Designing a nanobody against a bacterial DUF3846 domain-containing protein

Target sequence: MAETKVKAIVKEPGKEAEIKEVIIKLESLQKIVKGMIEIIPFPDIEGLDIILNEEGKLINLDPNILIPEYNDLAVGPIIVLGFDEDKGDHRSLSEEEIKKVKEYIKKNDAREFKGKIEDFLGVDFHIL

Starting nanobody, numbered sequentially rather than by an antibody scheme: EVQLVESGGGLVQAGGSLRLSCVASGILREGDTLAWYRQPPGNERDWVATITSGSIRYADSVKGRFTVSRDNAKNTLYLQMNSLEPEDTATYYCWDYNREIWGQGTLVTVSS

Folding the sequences together gives this model.
């Protein structure tokens, strides 16, 4: 089986977003997010997904990106990539999509909200 | 070890409806991503629909006619198929993206 590689954005807590080639295989995705994966839609941009650690809040991974649209906080490393509605597979981000994702990440980086995360979510996530 | 078992397939007249079930032997979590695929006779497997924790996406050929849902308490993924056409004839498979497993498939035959 040939390994499918896609151009994605990988964003780790405390670091800048990076454009990387990511292998679309469960094992590879799990290594990046450091555990079992969960997939959610990227807010307000058609055809994009976020892959993150399903148990990240339970194991207290670091805050990464606020997602105000979902009243949620992504924790731990995340992967942003495209979804191909013709084939039902993940696909590379376009150059336009990369620009939009980087802009969203810059605006919503948890580092910009460190002291207010609990107020924003209305939940003390240290208890989680 | 999780297994997926599809059921509900059969023979139906064009214009009819059918509901498929995919039952998991393990626990389906709210964050699981699940999908329906179909394989028409003599053809490759085609994507039908995907459900994530925050969205449901459909192939253009089934939009408006098929509806995906899931019942996590029953560990079951559903596919409601309405306004069936002969071109919908296929073996339907469920897919668990998080565990990389396929079900065995259930045959749907739509007669004109």
């Amino acid at each position: 089986m040939a390994e499918t590689k896609v151009k994605a954005i990988v964003k780790e807590p405390g670091k800048e977003a990076e454009i990387k080639e990511v292998i679309i295989k469960l094992e590879s995705l799990q290594k990046i997010v450091k555990g079992m994966i969960e997939i959610i839609p990227f807010p307000d941009i058609e055809g994009l997904d976020i892959i993150l650690n399903e148990e990240g809040k339970l194991i207290n991974l670091d805050p990464n990106i606020l997602i105000p649209e979902y009243n949620d906080l992504a924790v731990g490393p995340i992967i942003v990539l495209g979804f191909d509605e013709d084939k039902g597979d993940h696909r590379s981000l376009s150059e336009e999509e990369i620009k939009k994702v980087k802009e969203y990440i810059k605006k919503n980086d948890a580092r910009e909200f460190k002291g207010k995360i609990e107020d924003f979510l209305g939940v003390d996530f240290h208890i989680l | 070890e999780v297994q997926l078992v599809e059921s509900g397939g059969g023979l139906v007249q064009a214009g009819g409806s059918l509901r498929l079930s995919c039952v998991a032997s393990g626990i389906l979590r709210e964050g699981d991503t699940l999908a329906w695929y179909r394989q028409p006779p003599g053809n490759e497997r085609d994507w039908v629909a995907t459900i994530t924790s925050g969205s449901i996406r459909y192939a253009d050929s089934v939009k408006g006619r098929f509806t995906v849902s899931r019942d996590n308490a029953k560990n079951t993924l559903y596919l409601q198929m309405n306004s069936l056409e002969p071109e919908d004839t296929a073996t339907y498979y469920c897919w668990d993206y998080n565990r990389e497993i396929w079900g065995q498939g259930t045959l749907v035959t739509v007669s004109s």

All structures and effects described here are a structural model's predictions, plausible but never measured.

Round 1. Binder N98, in CDR3, hydrogen-bonds to the backbone of target I37. Is N98E a mutation I'd regret ordering? Probably; predicted binding gets worse, and the model cannot place the variant reliably. Glutamate is longer and cannot donate a hydrogen bond, so it may be unable to keep that link.

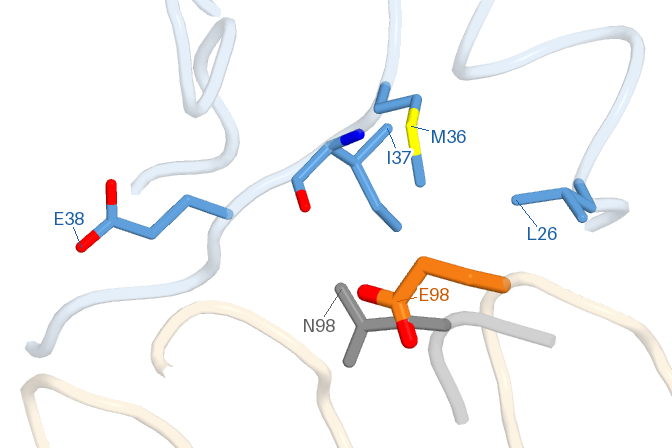
N98E, with the old side chain gray, the new one orange, and target L26, M36, I37 and E38 blue. In every panel, a dashed line is a polar contact in that particular model; a bond that most other predictions lack is treated as absent in the text.

Round 2. In CDR1, binder G31 grazes target E38 and I39, while T33 rests against I39. Does G31S+T33D reduce affinity? Yes, predicted affinity falls, and the pose becomes uncertain. Aspartate beside a hydrophobic isoleucine is a plausible cause, though either mutation could be responsible.

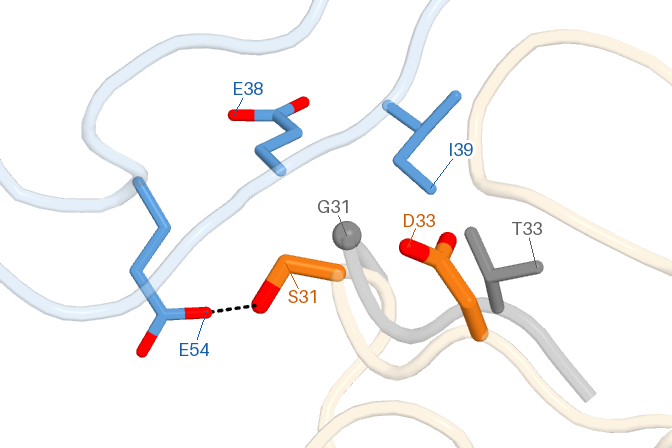
G31S+T33D with target E38, I39 and E54.

Round 3. Binder Y97, in CDR3, lies against target I37 and I39, and G31 sits at the edge of E38 and I39. Does G31R+Y97H hold the target more tightly? Seemingly not; its modelled grip loosens, with no dependable pose. Histidine may cover the isoleucines less well, or arginine may crowd the loop.

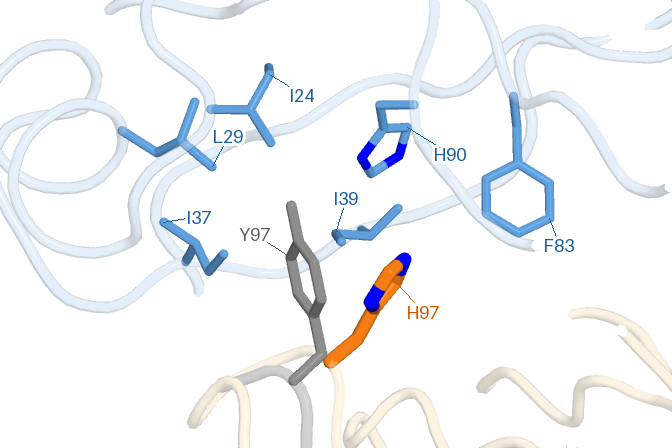
Y97H with nearby target residues including L29, I37, I39 and F83.

Round 4. Binder S53, in CDR2, hydrogen-bonds to target E38 and the backbone of I39. How does S53D compare with the parent sequence? Its predicted affinity falls short, and its placement is unclear. Replacing a hydroxyl with a negative charge probably turns the attraction to E38 into repulsion.

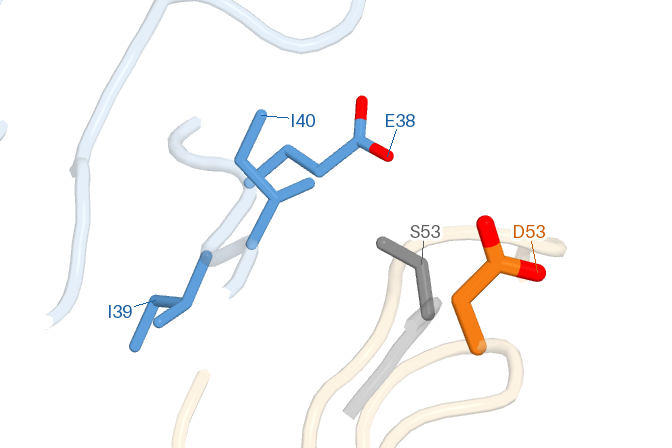
S53D, overlaid on the parent's pose, with target E38, I39 and I40.

Round 5. Binder S55, also in CDR2, touches target P41. Might S55T be expected to bind more poorly? Yes, poorer binding is expected, and no clear pose emerges. Threonine adds only a methyl group, which suggests that the loop has little tolerance for bulk or branching here.

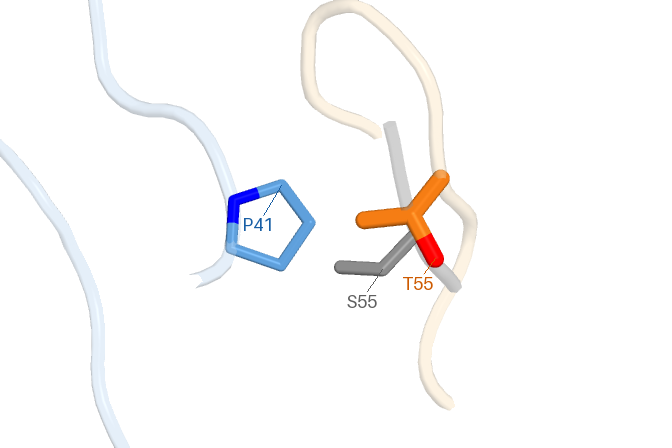
S55T with target P41.

Round 6. Binder R29, in CDR1, leans on target E54 and forms a salt bridge with it. Would I regret ordering R29L? Probably; computed binding weakens, and the docking is uncertain. Leucine offers no charge to pair with the glutamate, which may explain the loss.

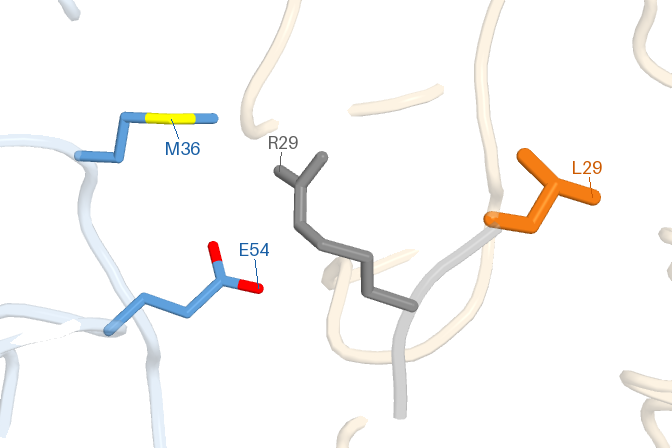
R29L, overlaid on the parent's pose, with target M36 and E54.

Round 7. Binder R57, in CDR2, forms a salt bridge with target D49 and lies against F83. Does R57F lower affinity? Yes, predicted affinity decreases, and the model settles on no pose. Phenylalanine could in principle stack with F83, but that seems a poor exchange for the charge pair.

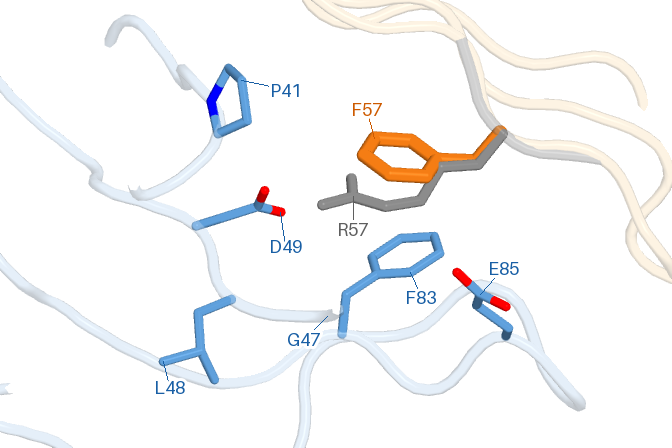
R57F, overlaid on the parent's pose, with target residues including L48, D49, F83 and E85.

Round 8. Binder G54, in CDR2, only brushes target P41. Does G54K hold on more tightly? Seemingly yes; predicted binding improves. The lysine lies along target I40, P41 and Y70 and forms a salt bridge with D72, so it probably helps by reaching surface that glycine leaves uncovered. Binder Y37 and R57 gain hydrogen bonds to the backbone of target G88 and L48, respectively, while S53 loses its bond to I39. G54K joins the parent sequence.

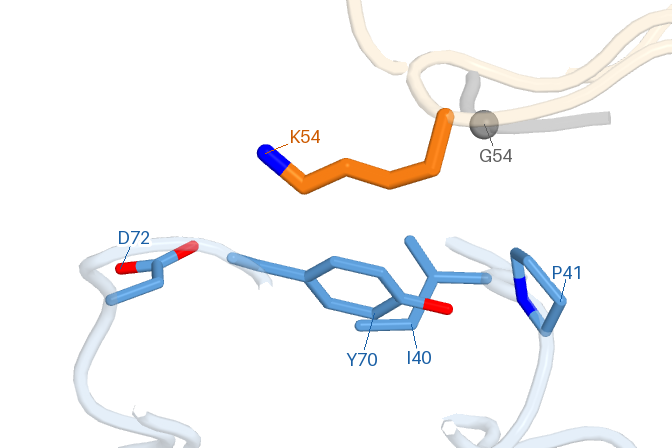
G54K with target I40, P41, Y70 and D72.

Round 9. Binder K54 has the contacts just described, and E100, in CDR3, touches target L26 and hydrogen-bonds to its backbone. How does K54M+E100M compare with the parent sequence? It falls short in predicted affinity and cannot be placed reliably. The methionines give up both a salt bridge and a likely hydrogen bond, and this round cannot say which matters.

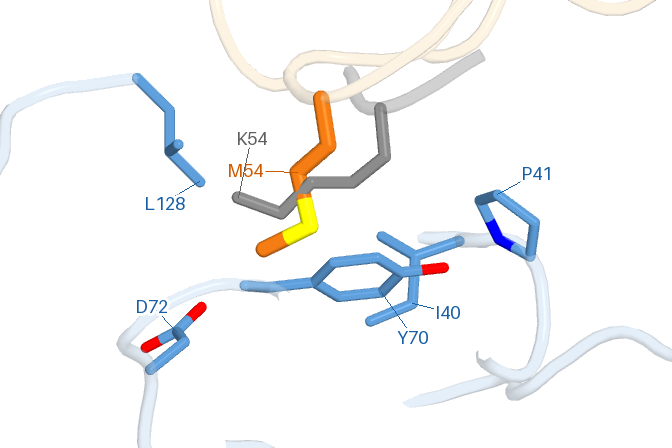
K54M with target I40, P41, Y70, D72 and L128.

Round 10. In the current parent, binder R29 pairs with target E55, and T52, in CDR2, rests on target I39. Might R29K+T52K be expected to bind more poorly? Yes, far poorer binding is expected, with no trustworthy pose. R29K keeps its charge, so forcing a long, charged lysine against I39 is the likelier problem, although neither mutation is tested alone.

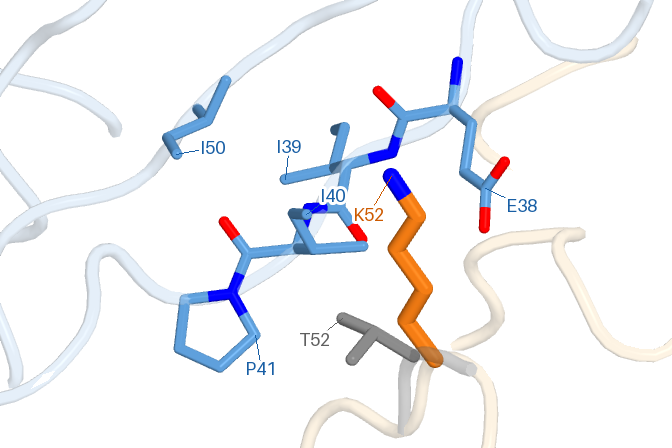
T52K, overlaid on the parent's pose, with target residues including I39, I40 and P41.

Round 11. Binder R29 still forms its salt bridge with target E55. Is R29E one I'd regret ordering? Probably; predicted binding gets worse, and the pose is unresolved. Reversing the charge beside target E54 and E55 should cause repulsion. Together with R29L, this suggests that the site prefers a positive partner.

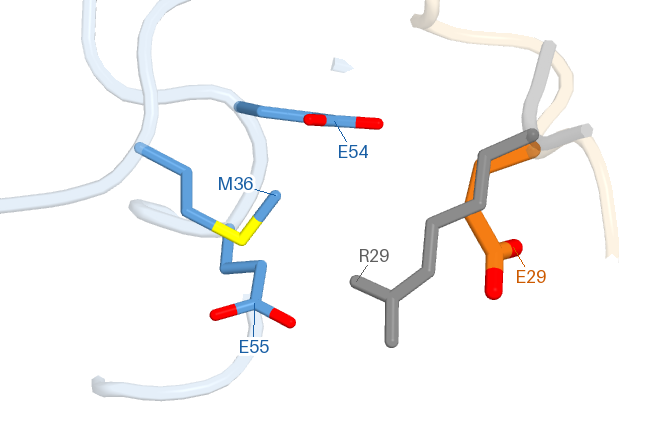
R29E with target M36, E54 and E55.

Round 12. Binder S55 sits against target P41. Does S55G reduce affinity? No, predicted affinity rises greatly. Glycine makes no lasting contact itself, but binder T52 now reaches target P41, T33 hydrogen-bonds to the backbone of I39, and N98 to target E54. Binder W47 loses its contact with target K87, and R57 its bond to L48. Since the larger threonine fared worse, a likely reading is that removing the side chain lets CDR2 bend or settle closer. S55G is carried forward.

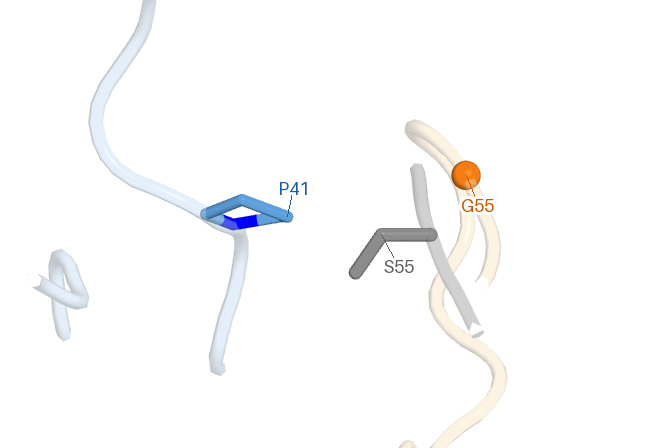
S55G with target P41.

Round 13. Binder N98 now hydrogen-bonds to both target E54 and the backbone of I37. Does N98H grip more tightly? Seemingly not; its modelled hold loosens. Histidine keeps the bond to E54 and touches target M36, but loses the bond to I37. As with glutamate, the result suggests that asparagine's small amide best suits that backbone.

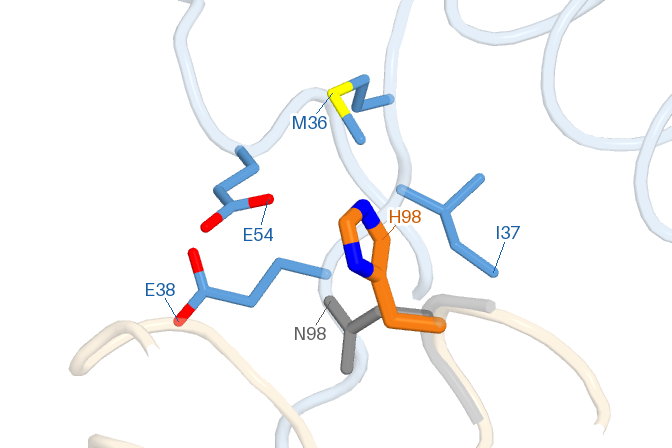
N98H with target M36, I37, E38 and E54.

Round 14. Binder T52 touches target I40 and P41, while K54 lies on I40 and Y70 and pairs with D72. How does T52I+K54M compare with the parent sequence? It matches it closely in predicted affinity. Isoleucine adds contact with target I39, while methionine keeps only Y70. Binder S53 gains contact with target E38 and a backbone-to-backbone hydrogen bond with I39, and W47 regains K87, but T33 and Y37 lose their bonds to the target backbone. Gains and losses may cancel, and the parent stays unchanged.

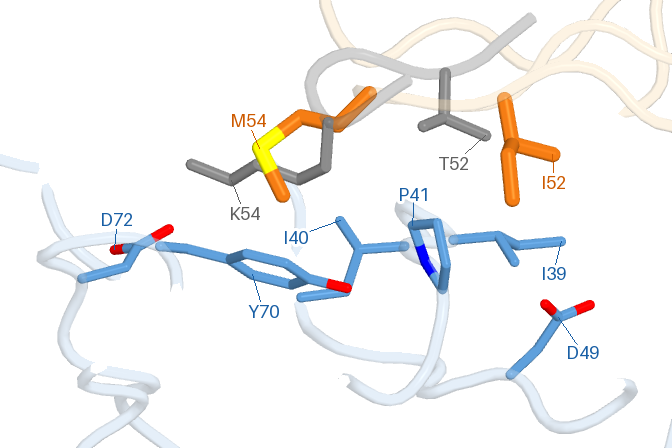
T52I+K54M with target residues including I39, I40, P41, Y70 and D72.

Round 15. Binder T52 again starts against target I40 and P41, and A59, in CDR2, has no persistent contact. Might T52I+A59R be expected to bind more poorly? No; it should bind better. Isoleucine spans target I39, I40 and P41, and binder S53, W47, T33 and Y37 shift as in the previous round. K54 loses its salt bridge to D72, so that pair appears dispensable. R59 only skims target E85 and D86, though its charge suits them. Better hydrophobic packing and charge matching could both contribute, and both mutations are kept.

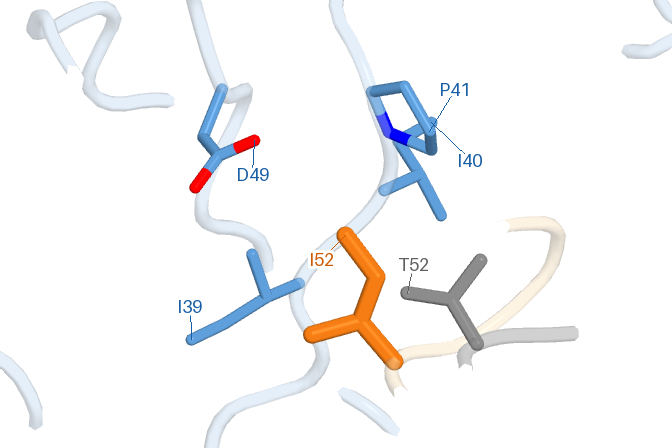
T52I with target I39, I40, P41 and D49.

Round 16. Binder I52 covers target I39, I40 and P41. R57 forms salt bridges with target D49 and E85, hydrogen-bonds to the backbone of L48 and lies on F83. Would I regret ordering I52Y+R57W? Probably; predicted binding gets much worse, and no reliable pose remains. Two large rings may overcrowd the site, and tryptophan cannot replace the salt bridges, but their separate effects are unknown.

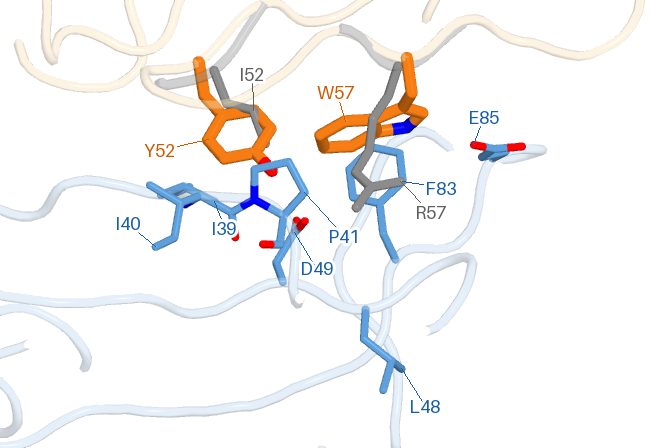
I52Y+R57W, overlaid on the parent's pose, with target residues including I39, P41, D49, F83 and E85.

The best design comes from round 15 and carries T52I+G54K+S55G+A59R, all in CDR2. It is predicted to bind far better than the starting nanobody, with a confidently modelled interface.

Final sequence: EVQLVESGGGLVQAGGSLRLSCVASGILREGDTLAWYRQPPGNERDWVATIISKGIRYRDSVKGRFTVSRDNAKNTLYLQMNSLEPEDTATYYCWDYNREIWGQGTLVTVSS

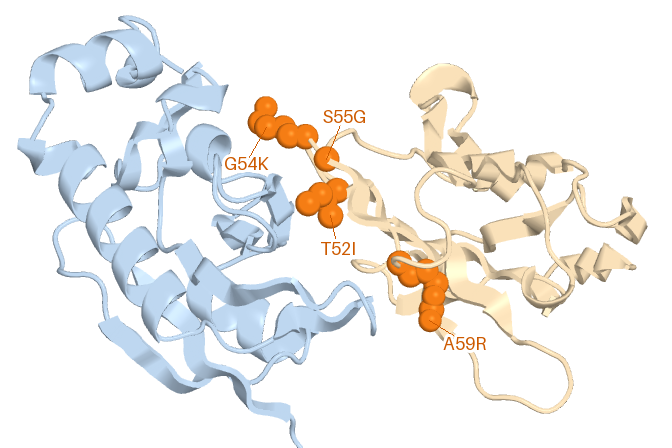
The final complex, with the target pale blue, the binder pale orange and the side chains that differ from the start as orange spheres.

The predictions favor a binder that fits closely along the target strand from I37 to P41. That means a medium-sized hydrophobic residue such as isoleucine at binder position 52, serine at 53 for hydrogen bonding, lysine at 54 to lie along target I40 and Y70, and glycine at 55. In CDR3, they favor keeping N98 for the backbone of target I37 and, less certainly, Y97 and E100 against target L26.

Around this strand, the modelled target prefers positive partners: binder R29 for target E54 or E55, R57 for D49 and E85, and perhaps R59 near E85 and D86. In the framework, binder W47 covers target F83 and E85, K87 and G88, and K63 pairs with E85, though neither was varied.

The predictions argue against acidic residues at binder positions 29, 53 and 98, branching at 55, and trading either R29 or R57 for a hydrophobic side chain. Lysine or tyrosine at 52 and aspartate at 33 also look unfavorable, though they were tried only alongside other mutations.